Mutations in a nanobody against an actinomycete NIPSNAP domain-containing protein

Target sequence: MRTYELRAYTLSSREAFDSYRTVHYPRHPTGFAHHGVGLHGLWTAQDGSLVLYALVSYAEGEDPEKVAERFMRSAEFQADMAGFDPSTIVDVTTTRFKPSAGSPLL

Starting nanobody, numbered sequentially like the target: QVQLQESGGGLVQPGGSLRLSCAASGRTSNLKSVSWFRQAPGKEREFVAVAFVASGFTFYADSVQGRFTVSRDDAKNTVYLQMNSLKPEDTAVYYCAINILESPTDPERYWGQGTQVTVSS

Backbone model:
């Protein structure tokens, strides 16, 4: 079974939030696939907060921290983030899951 | 109501190492990230690295990836920037900055005063 991880990215401004959400994050799936990472959803908060939620998964047996570190050092990640100011990401939180019986994501 | 104190700068030969420190004091309960910036003479301030408190993830500018490492000592309320394999192009005033979320949609950033790093033979 894959490990799933909900990531929450808080941005410093509406402009940074819109850029990250609509331009830079959507570039990731190609590089994600090369590193065994799945993207299962991308959402915004209903309350208007500047938070982007992403549900990702990691291949069975992989350490999510090592995979994420490898991707963030990759040329793919650098290309995805070209033109984006990383200092506008002010918080990143994560929650990890294992699938439970009956889950549609295994 | 947050004060930042950088230290550890100095003169070093190309290929050398330095460790910068950034000590935070005051109200830090809503601290979300600590970052490093640098400004070389005649250039705009540029991003170097960030560490996110909750997740523990770090992220680096391409120019320093693999050479610089950011770390935290929560007991000392201090963030470090380990700089290895230094190049003359790394010469700059280095600033630490922190982001605090006092409100869910309104982050505040505080800056240190900077510490000079000079890489020269």
């Amino acid at each position: 079974m894959r490990t799933y991880e909900l990531r929450a990215y808080t941005l410093s401004s509406r402009e940074a939030f819109d850029s990250y959400r609509t331009v830079h994050y959507p570039r990731h799936p190609t590089g994600f696939a090369h590193h065994g990472v799945g993207l299962h959803g991308l959402w915004t908060a209903q309350d208007g907060s500047l938070v982007l939620y992403a549900l990702v998964s990691y291949a069975e047996g992989e350490d999510p921290e090592k995979v994420a570190e490898r991707f963030m050092r990759s040329a793919e990640f650098q290309a995805d983030m070209a033109g984006f100011d990383p200092s506008t990401i002010v918080d990143v939180t994560t929650t990890r899951f294992k699938p439970s019986a009956g889950s549609p994501l295994l | 109501q947050v004060q930042l104190q950088e230290s550890g700068g100095g003169l070093v030969q190309p290929g050398g190492s330095l460790r910068l420190s950034c000590a935070a004091s005051g109200r830090t309960s809503n601290l979300k990230s600590v970052s490093w910036f640098r400004q070389a003479p005649g250039k705009e301030r540029e991003f170097v690295a960030v560490a996110f408190v909750a997740s523990g993830f770090t992220f680096y500018a391409d120019s320093v990836q693999g050479r610089f490492t950011v770390s935290r000592d929560d007991a000392k309320n201090t963030v470090y920037l380990q700089m290895n394999s230094l190049k003359p192009e790394d010469t700059a005033v280095y600033y630490c900055a922190i982001n605090i979320l006092e409100s869910p949609t309104d982050p505040e950033r505080y800056w240190g005063q900077g510490t000079q790093v000079t890489v020269s033979s």

All structures and binding outcomes here were computed, and none was measured experimentally.

Variant 1. K32N made predicted binding much weaker than that of the starting nanobody, the first reference. In CDR1, K32 had rested against target D91, whereas the variant could not be placed reliably on the target. A long, positive side chain may suit this acidic spot better than a short, neutral amide.

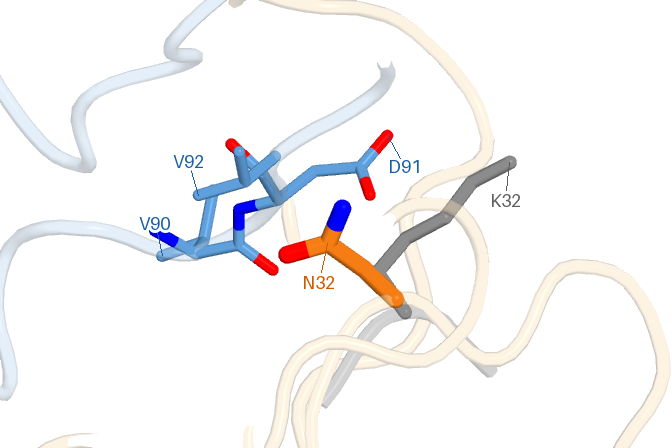
K32N overlaid on the earlier pose near target V90, D91 and V92, with the old side chain gray, the new one orange and target residues blue. Only one of the repeated predictions is pictured each time, with dashes for its possible hydrogen bonds; the text goes by what most predictions agree on, which may be fewer bonds.

Variant 2. T105N was expected to enhance affinity and became the reference. The CDR3 threonine had leaned on target S49, while asparagine formed a hydrogen bond to the backbone of target L50. Its amide probably suited the exposed backbone of this loop.

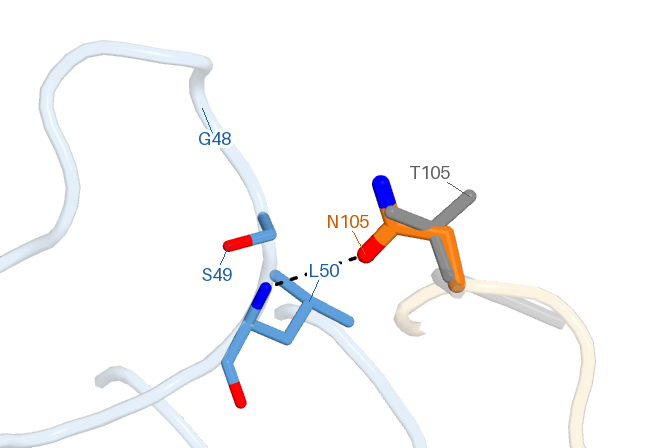
T105N beside target G48, S49 and L50.

Variant 3. S55N/L101P gave a large predicted loss. In CDR2, N55 kept the serine's hydrogen bond to the target V92 backbone but fitted less closely against that residue. In CDR3, proline gave up the leucine's faint contact with target T10 and may have constrained the loop. A new salt bridge from binder K32 to target D91 did not compensate, and either mutation could have been responsible.

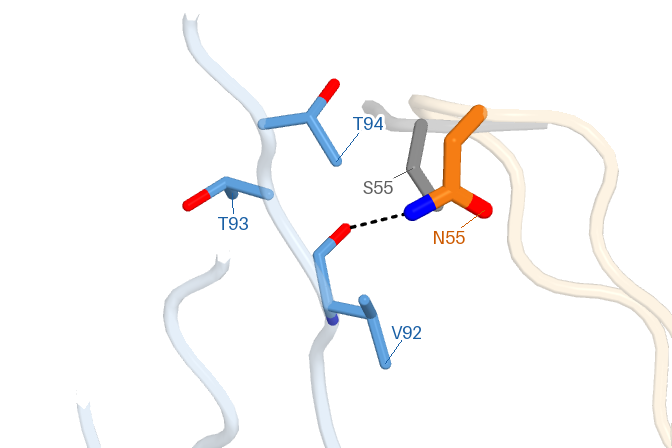
S55N beside target V92, T93 and T94.

Variant 4. A54S/G56D/P104K left predicted binding about the same and was not retained. In CDR2, S54 settled against target T93, which alanine had only grazed, while D56 brought a negative charge near target E65 where glycine had made no stable contact. In CDR3, K104 replaced a loosely touching proline, forming a salt bridge with target D47 and meeting S49. Favorable and unfavorable effects may have cancelled.

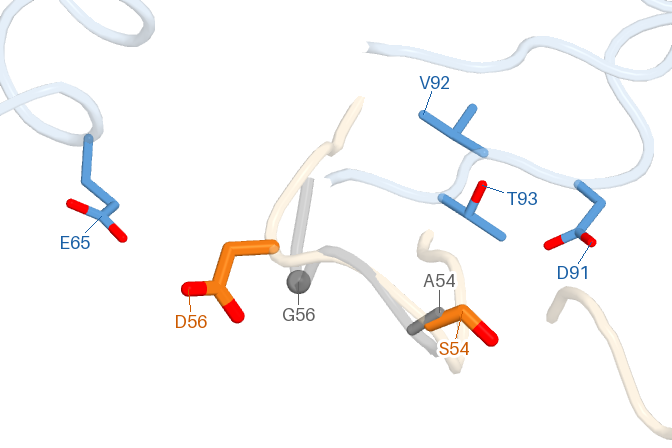
A54S and G56D with target E65, D91, V92 and T93.

Variant 5. With T58A/L101M/P104K, predicted binding was stronger, and this became the reference. K104 lay against target D47 and S49, reaching further into that loop than proline had. M101 brushed target V90 as well as T10, and CDR2 position 58 still only skimmed target M72. Binder F59 gained contact with target M72 and I89, and binder N105 bonded to the target G48 backbone. Closer seating at both sites may explain the gain, though no mutation was isolated.

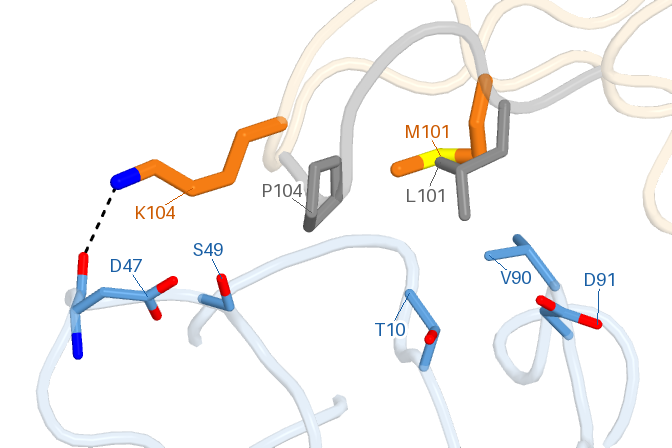
P104K and L101M with target T10, D47, S49, V90 and D91.

Variant 6. A54S alone produced no clear change in predicted affinity and was set aside. The serine added a hydrogen bond to the target V92 backbone that alanine had lacked, but neighboring binder S55 lost its close fit against V92, possibly an even trade.

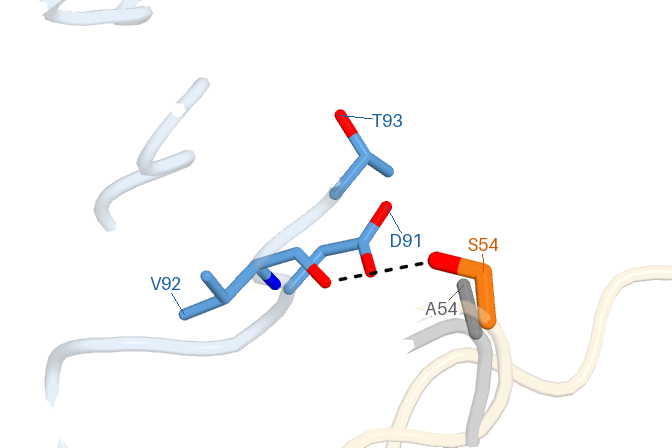
A54S beside target D91, V92 and T93.

Variant 7. N105V/P107S was expected to reduce affinity. Valine still touched target L50 but lost the asparagine's hydrogen bonds to the G48 and L50 backbone. Also in CDR3, serine only grazed target S12 and V90, where the proline ring had nestled. Either loss could have outweighed a new backbone hydrogen bond between binder K104 and target L50.

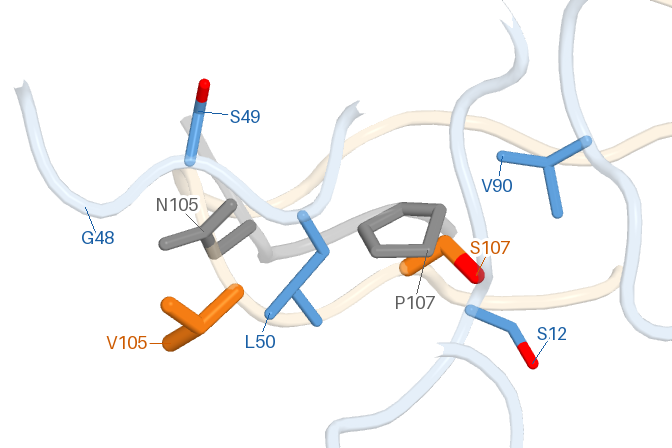
N105V and P107S with target S12, G48, S49, L50 and V90.

Variant 8. F57E/R109L brought a large predicted loss, with no dependable model of the complex. F57 in CDR2 had lain against target M72, and R109 in CDR3 had hydrogen-bonded to the target S87 backbone. Glutamate was probably a poor partner for methionine, and leucine had no side-chain donor to replace the arginine's.

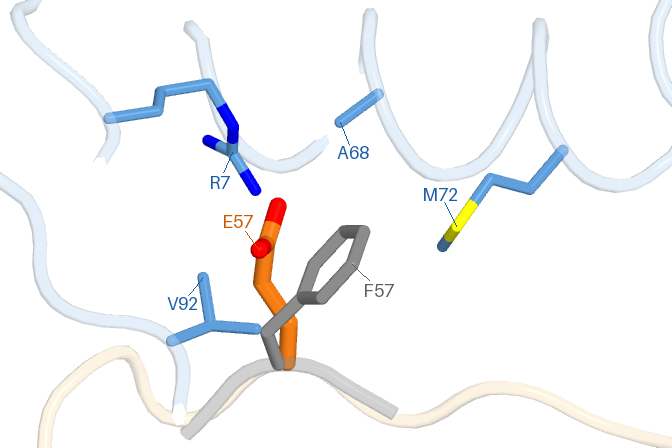
F57E overlaid on the earlier pose near target R7, A68, M72 and V92.

Variant 9. A54S/G56D yielded a predicted gain and became the reference. S54 pressed against target T93, where alanine had hardly reached, and binder F57 picked up target T94. D56 again sat near the like-charged target E65. Since A54S alone had been neutral, D56 or the pairing seemed to matter, perhaps by shaping CDR2, although the same pair had brought no gain in variant 4, on an earlier reference.

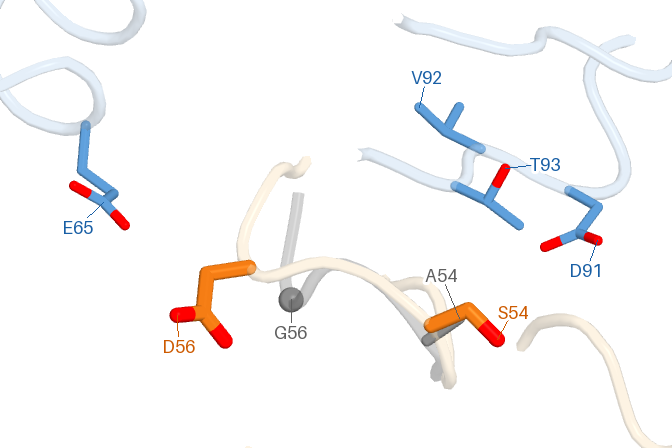
A54S and G56D near target E65, D91, V92 and T93.

Variant 10. Predicted binding was far weaker with V50P. This CDR2 valine had only brushed target I89, and proline made no stable contact. The nanobody shifted, however, and binder F52 lost its hold on target I89 and V90. Proline, which lacks a backbone NH, may have distorted the strand supporting F52.

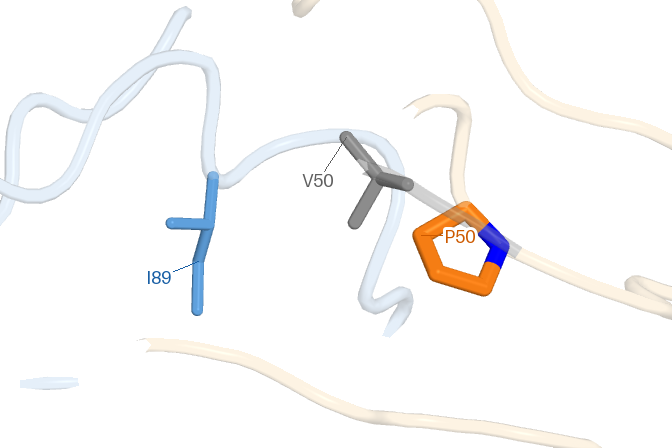
V50P near target I89.

Variant 11. S33R/F52E/F57D was expected to reduce affinity sharply, and no reliable binding position emerged. S33 in CDR1 had hydrogen-bonded to the target V90 backbone. F52 had covered target I89 through V92, and F57 had met target R7, V92 and T94. Acids probably could not replace rings on this partly hydrophobic surface, and arginine may have crowded the serine's site.

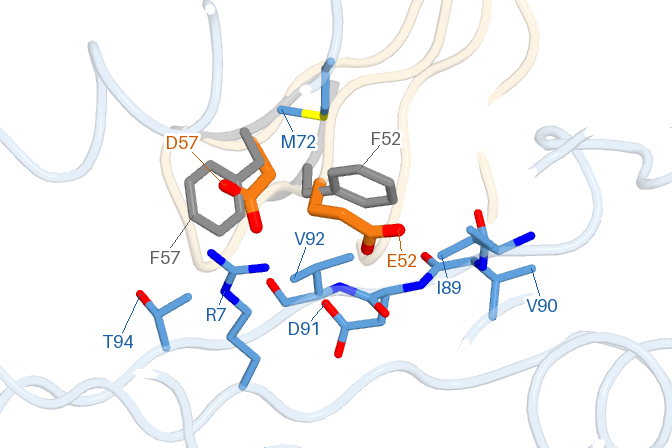
F52E and F57D overlaid on the earlier pose near target R7, M72, I89 through V92, and T94.

Variant 12. N105I/R109D caused a large predicted loss. Neither new residue held a stable contact, so the hydrogen bonds from N105 to the target G48 and L50 backbone and from R109 to the target S87 backbone disappeared. Binder K104 and P107 lost contacts too, suggesting that CDR3 had loosened without these polar anchors.

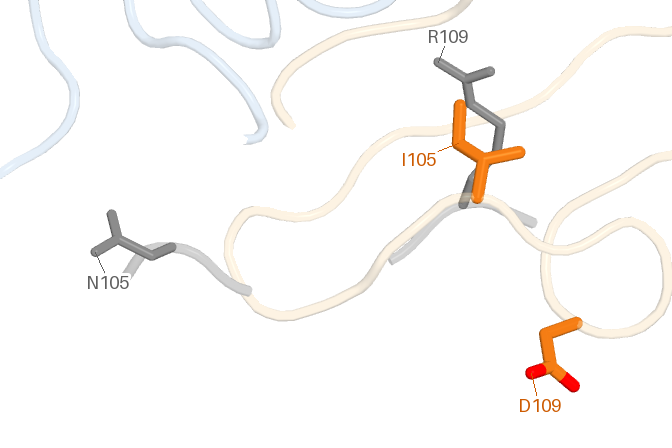
N105I and R109D, with the old binder overlaid on the new pose and no target residue close enough to draw.

Variant 13. For F52N/S55N/K104D, predicted binding was much weaker. N52 exchanged the ring's broad coverage of target I89 through V92 for a hydrogen bond to D91. N55 again kept its bond to the target V92 backbone without the serine's close fit. D104 lost the lysine's contacts with target D47 and S49, plausibly through repulsion by D47. The individual costs could not be separated.

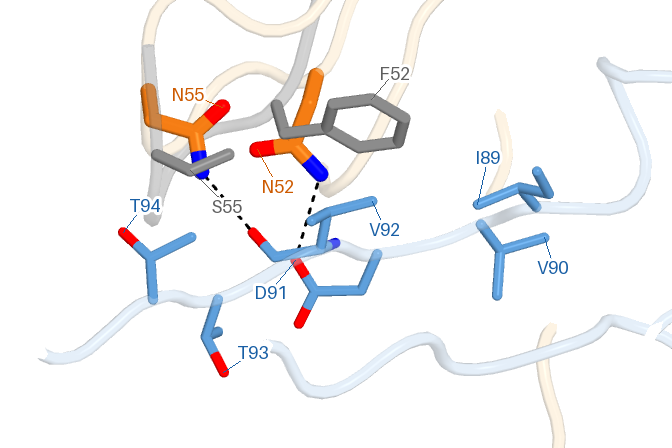
F52N and S55N with target I89 through T94.

Variant 14. L31Q/E108R was expected to enhance affinity and became the reference. Neither position, in CDR1 and CDR3 respectively, touched the target consistently before or after. Binder K32, D56 and F57 gained contact with target V90, E65 and M72, respectively, while contacts elsewhere faded, including binder D62 with target Q78. These changes did not clearly explain the gain.

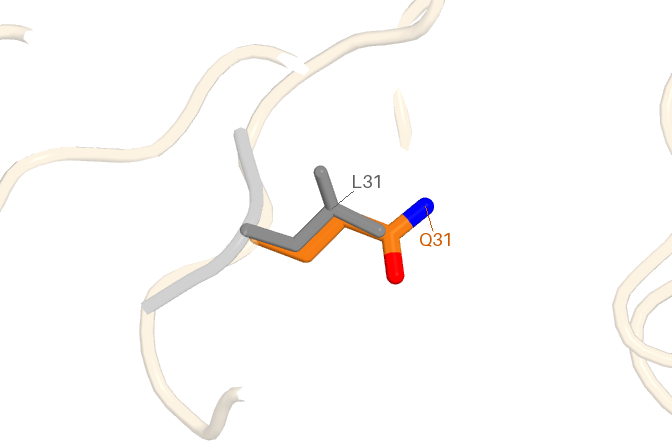
L31Q, with no target residue close enough to draw.

Variant 15. S54T/N105F led to a large predicted loss. T54 traded the serine's contact with target T93 for hydrogen bonds to D91 and the V92 backbone. F105 lay against target G48 and S49 but lacked the asparagine's bonds to that loop's backbone. The missing amide fitted the pattern of variants 7 and 12, though threonine may also have contributed.

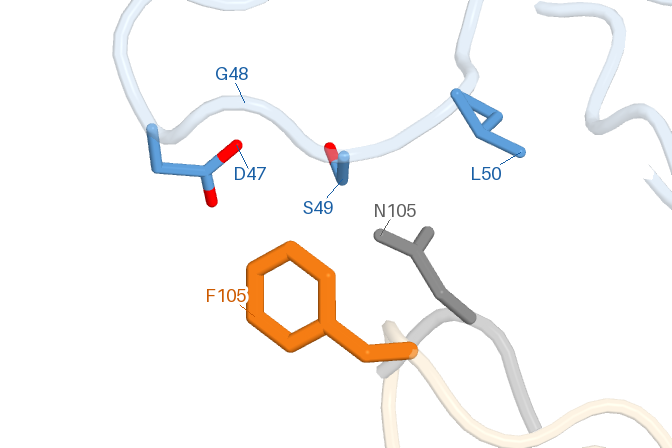
N105F beside target D47, G48, S49 and L50.

Variant 16. S55H made predicted binding far weaker. Histidine touched and hydrogen-bonded to target T94, abandoning the serine's close contact and backbone bond with target V92. Binder S54, D56 and F57 also lost contacts, so the larger side chain probably pushed CDR2 out of its seat.

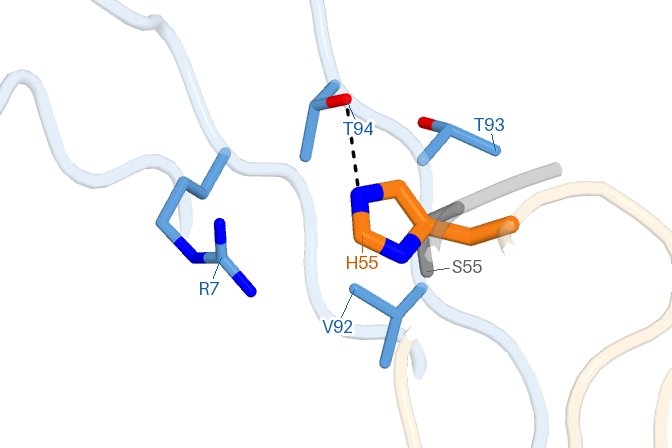
S55H with target R7, V92, T93 and T94.

Variant 17. S54Q left predicted affinity essentially unchanged and was not retained. Glutamine rested against target T93 as serine had, suggesting room for a longer polar side chain here.

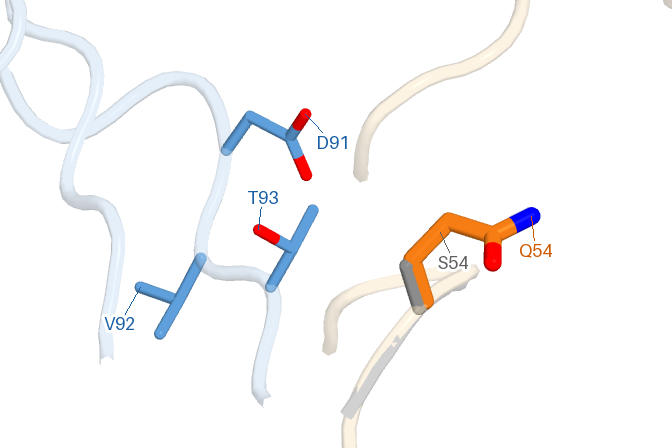
S54Q beside target D91, V92 and T93.

Variant 14 was the best design overall, carrying L31Q/A54S/G56D/T58A/L101M/P104K/T105N/E108R. Its predicted binding was much stronger than that of the starting nanobody, and its interface was modelled with confidence.

Final sequence: QVQLQESGGGLVQPGGSLRLSCAASGRTSNQKSVSWFRQAPGKEREFVAVAFVSSDFAFYADSVQGRFTVSRDDAKNTVYLQMNSLKPEDTAVYYCAINIMESKNDPRRYWGQGTQVTVSS

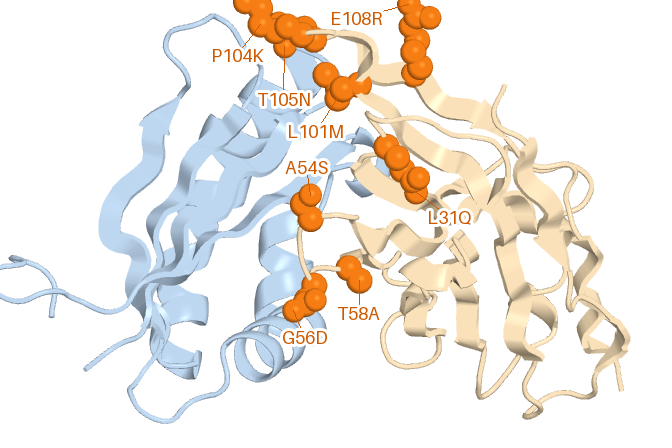
The final complex, with the target pale blue, the binder pale orange and side chains that differ from the start as orange spheres.

The predictions favored a binder that followed target I89 through T94 closely, with a long, positive K32 beside D91, small serines at 33 and 55 bonding to the V90 and V92 backbone, and an aromatic F52 covering I89 through V92. Binder F57 and F59 extended the nonpolar contact to target M72 and F77, while framework F37 and F47 met the P86–S87 region, although F37, F47 and F59 were never varied. In CDR3, the favored arrangement placed an amide at 105 against the target G48 and L50 backbone, lysine at 104 near D47, proline at 107 against S12 and arginine at 109 bonding to the S87 backbone. Binder position 54 accepted alanine, serine or glutamine.

Single mutations argued against asparagine at binder position 32, proline at 50 and histidine at 55. Combined mutations argued, less directly, against polar or acidic replacements for F52 and F57, nonpolar residues at 105 and acids at 104 or 109. Overall, the predictions favored preserving aromatic coverage and the existing bonds to the target backbone over trading them for new contacts elsewhere.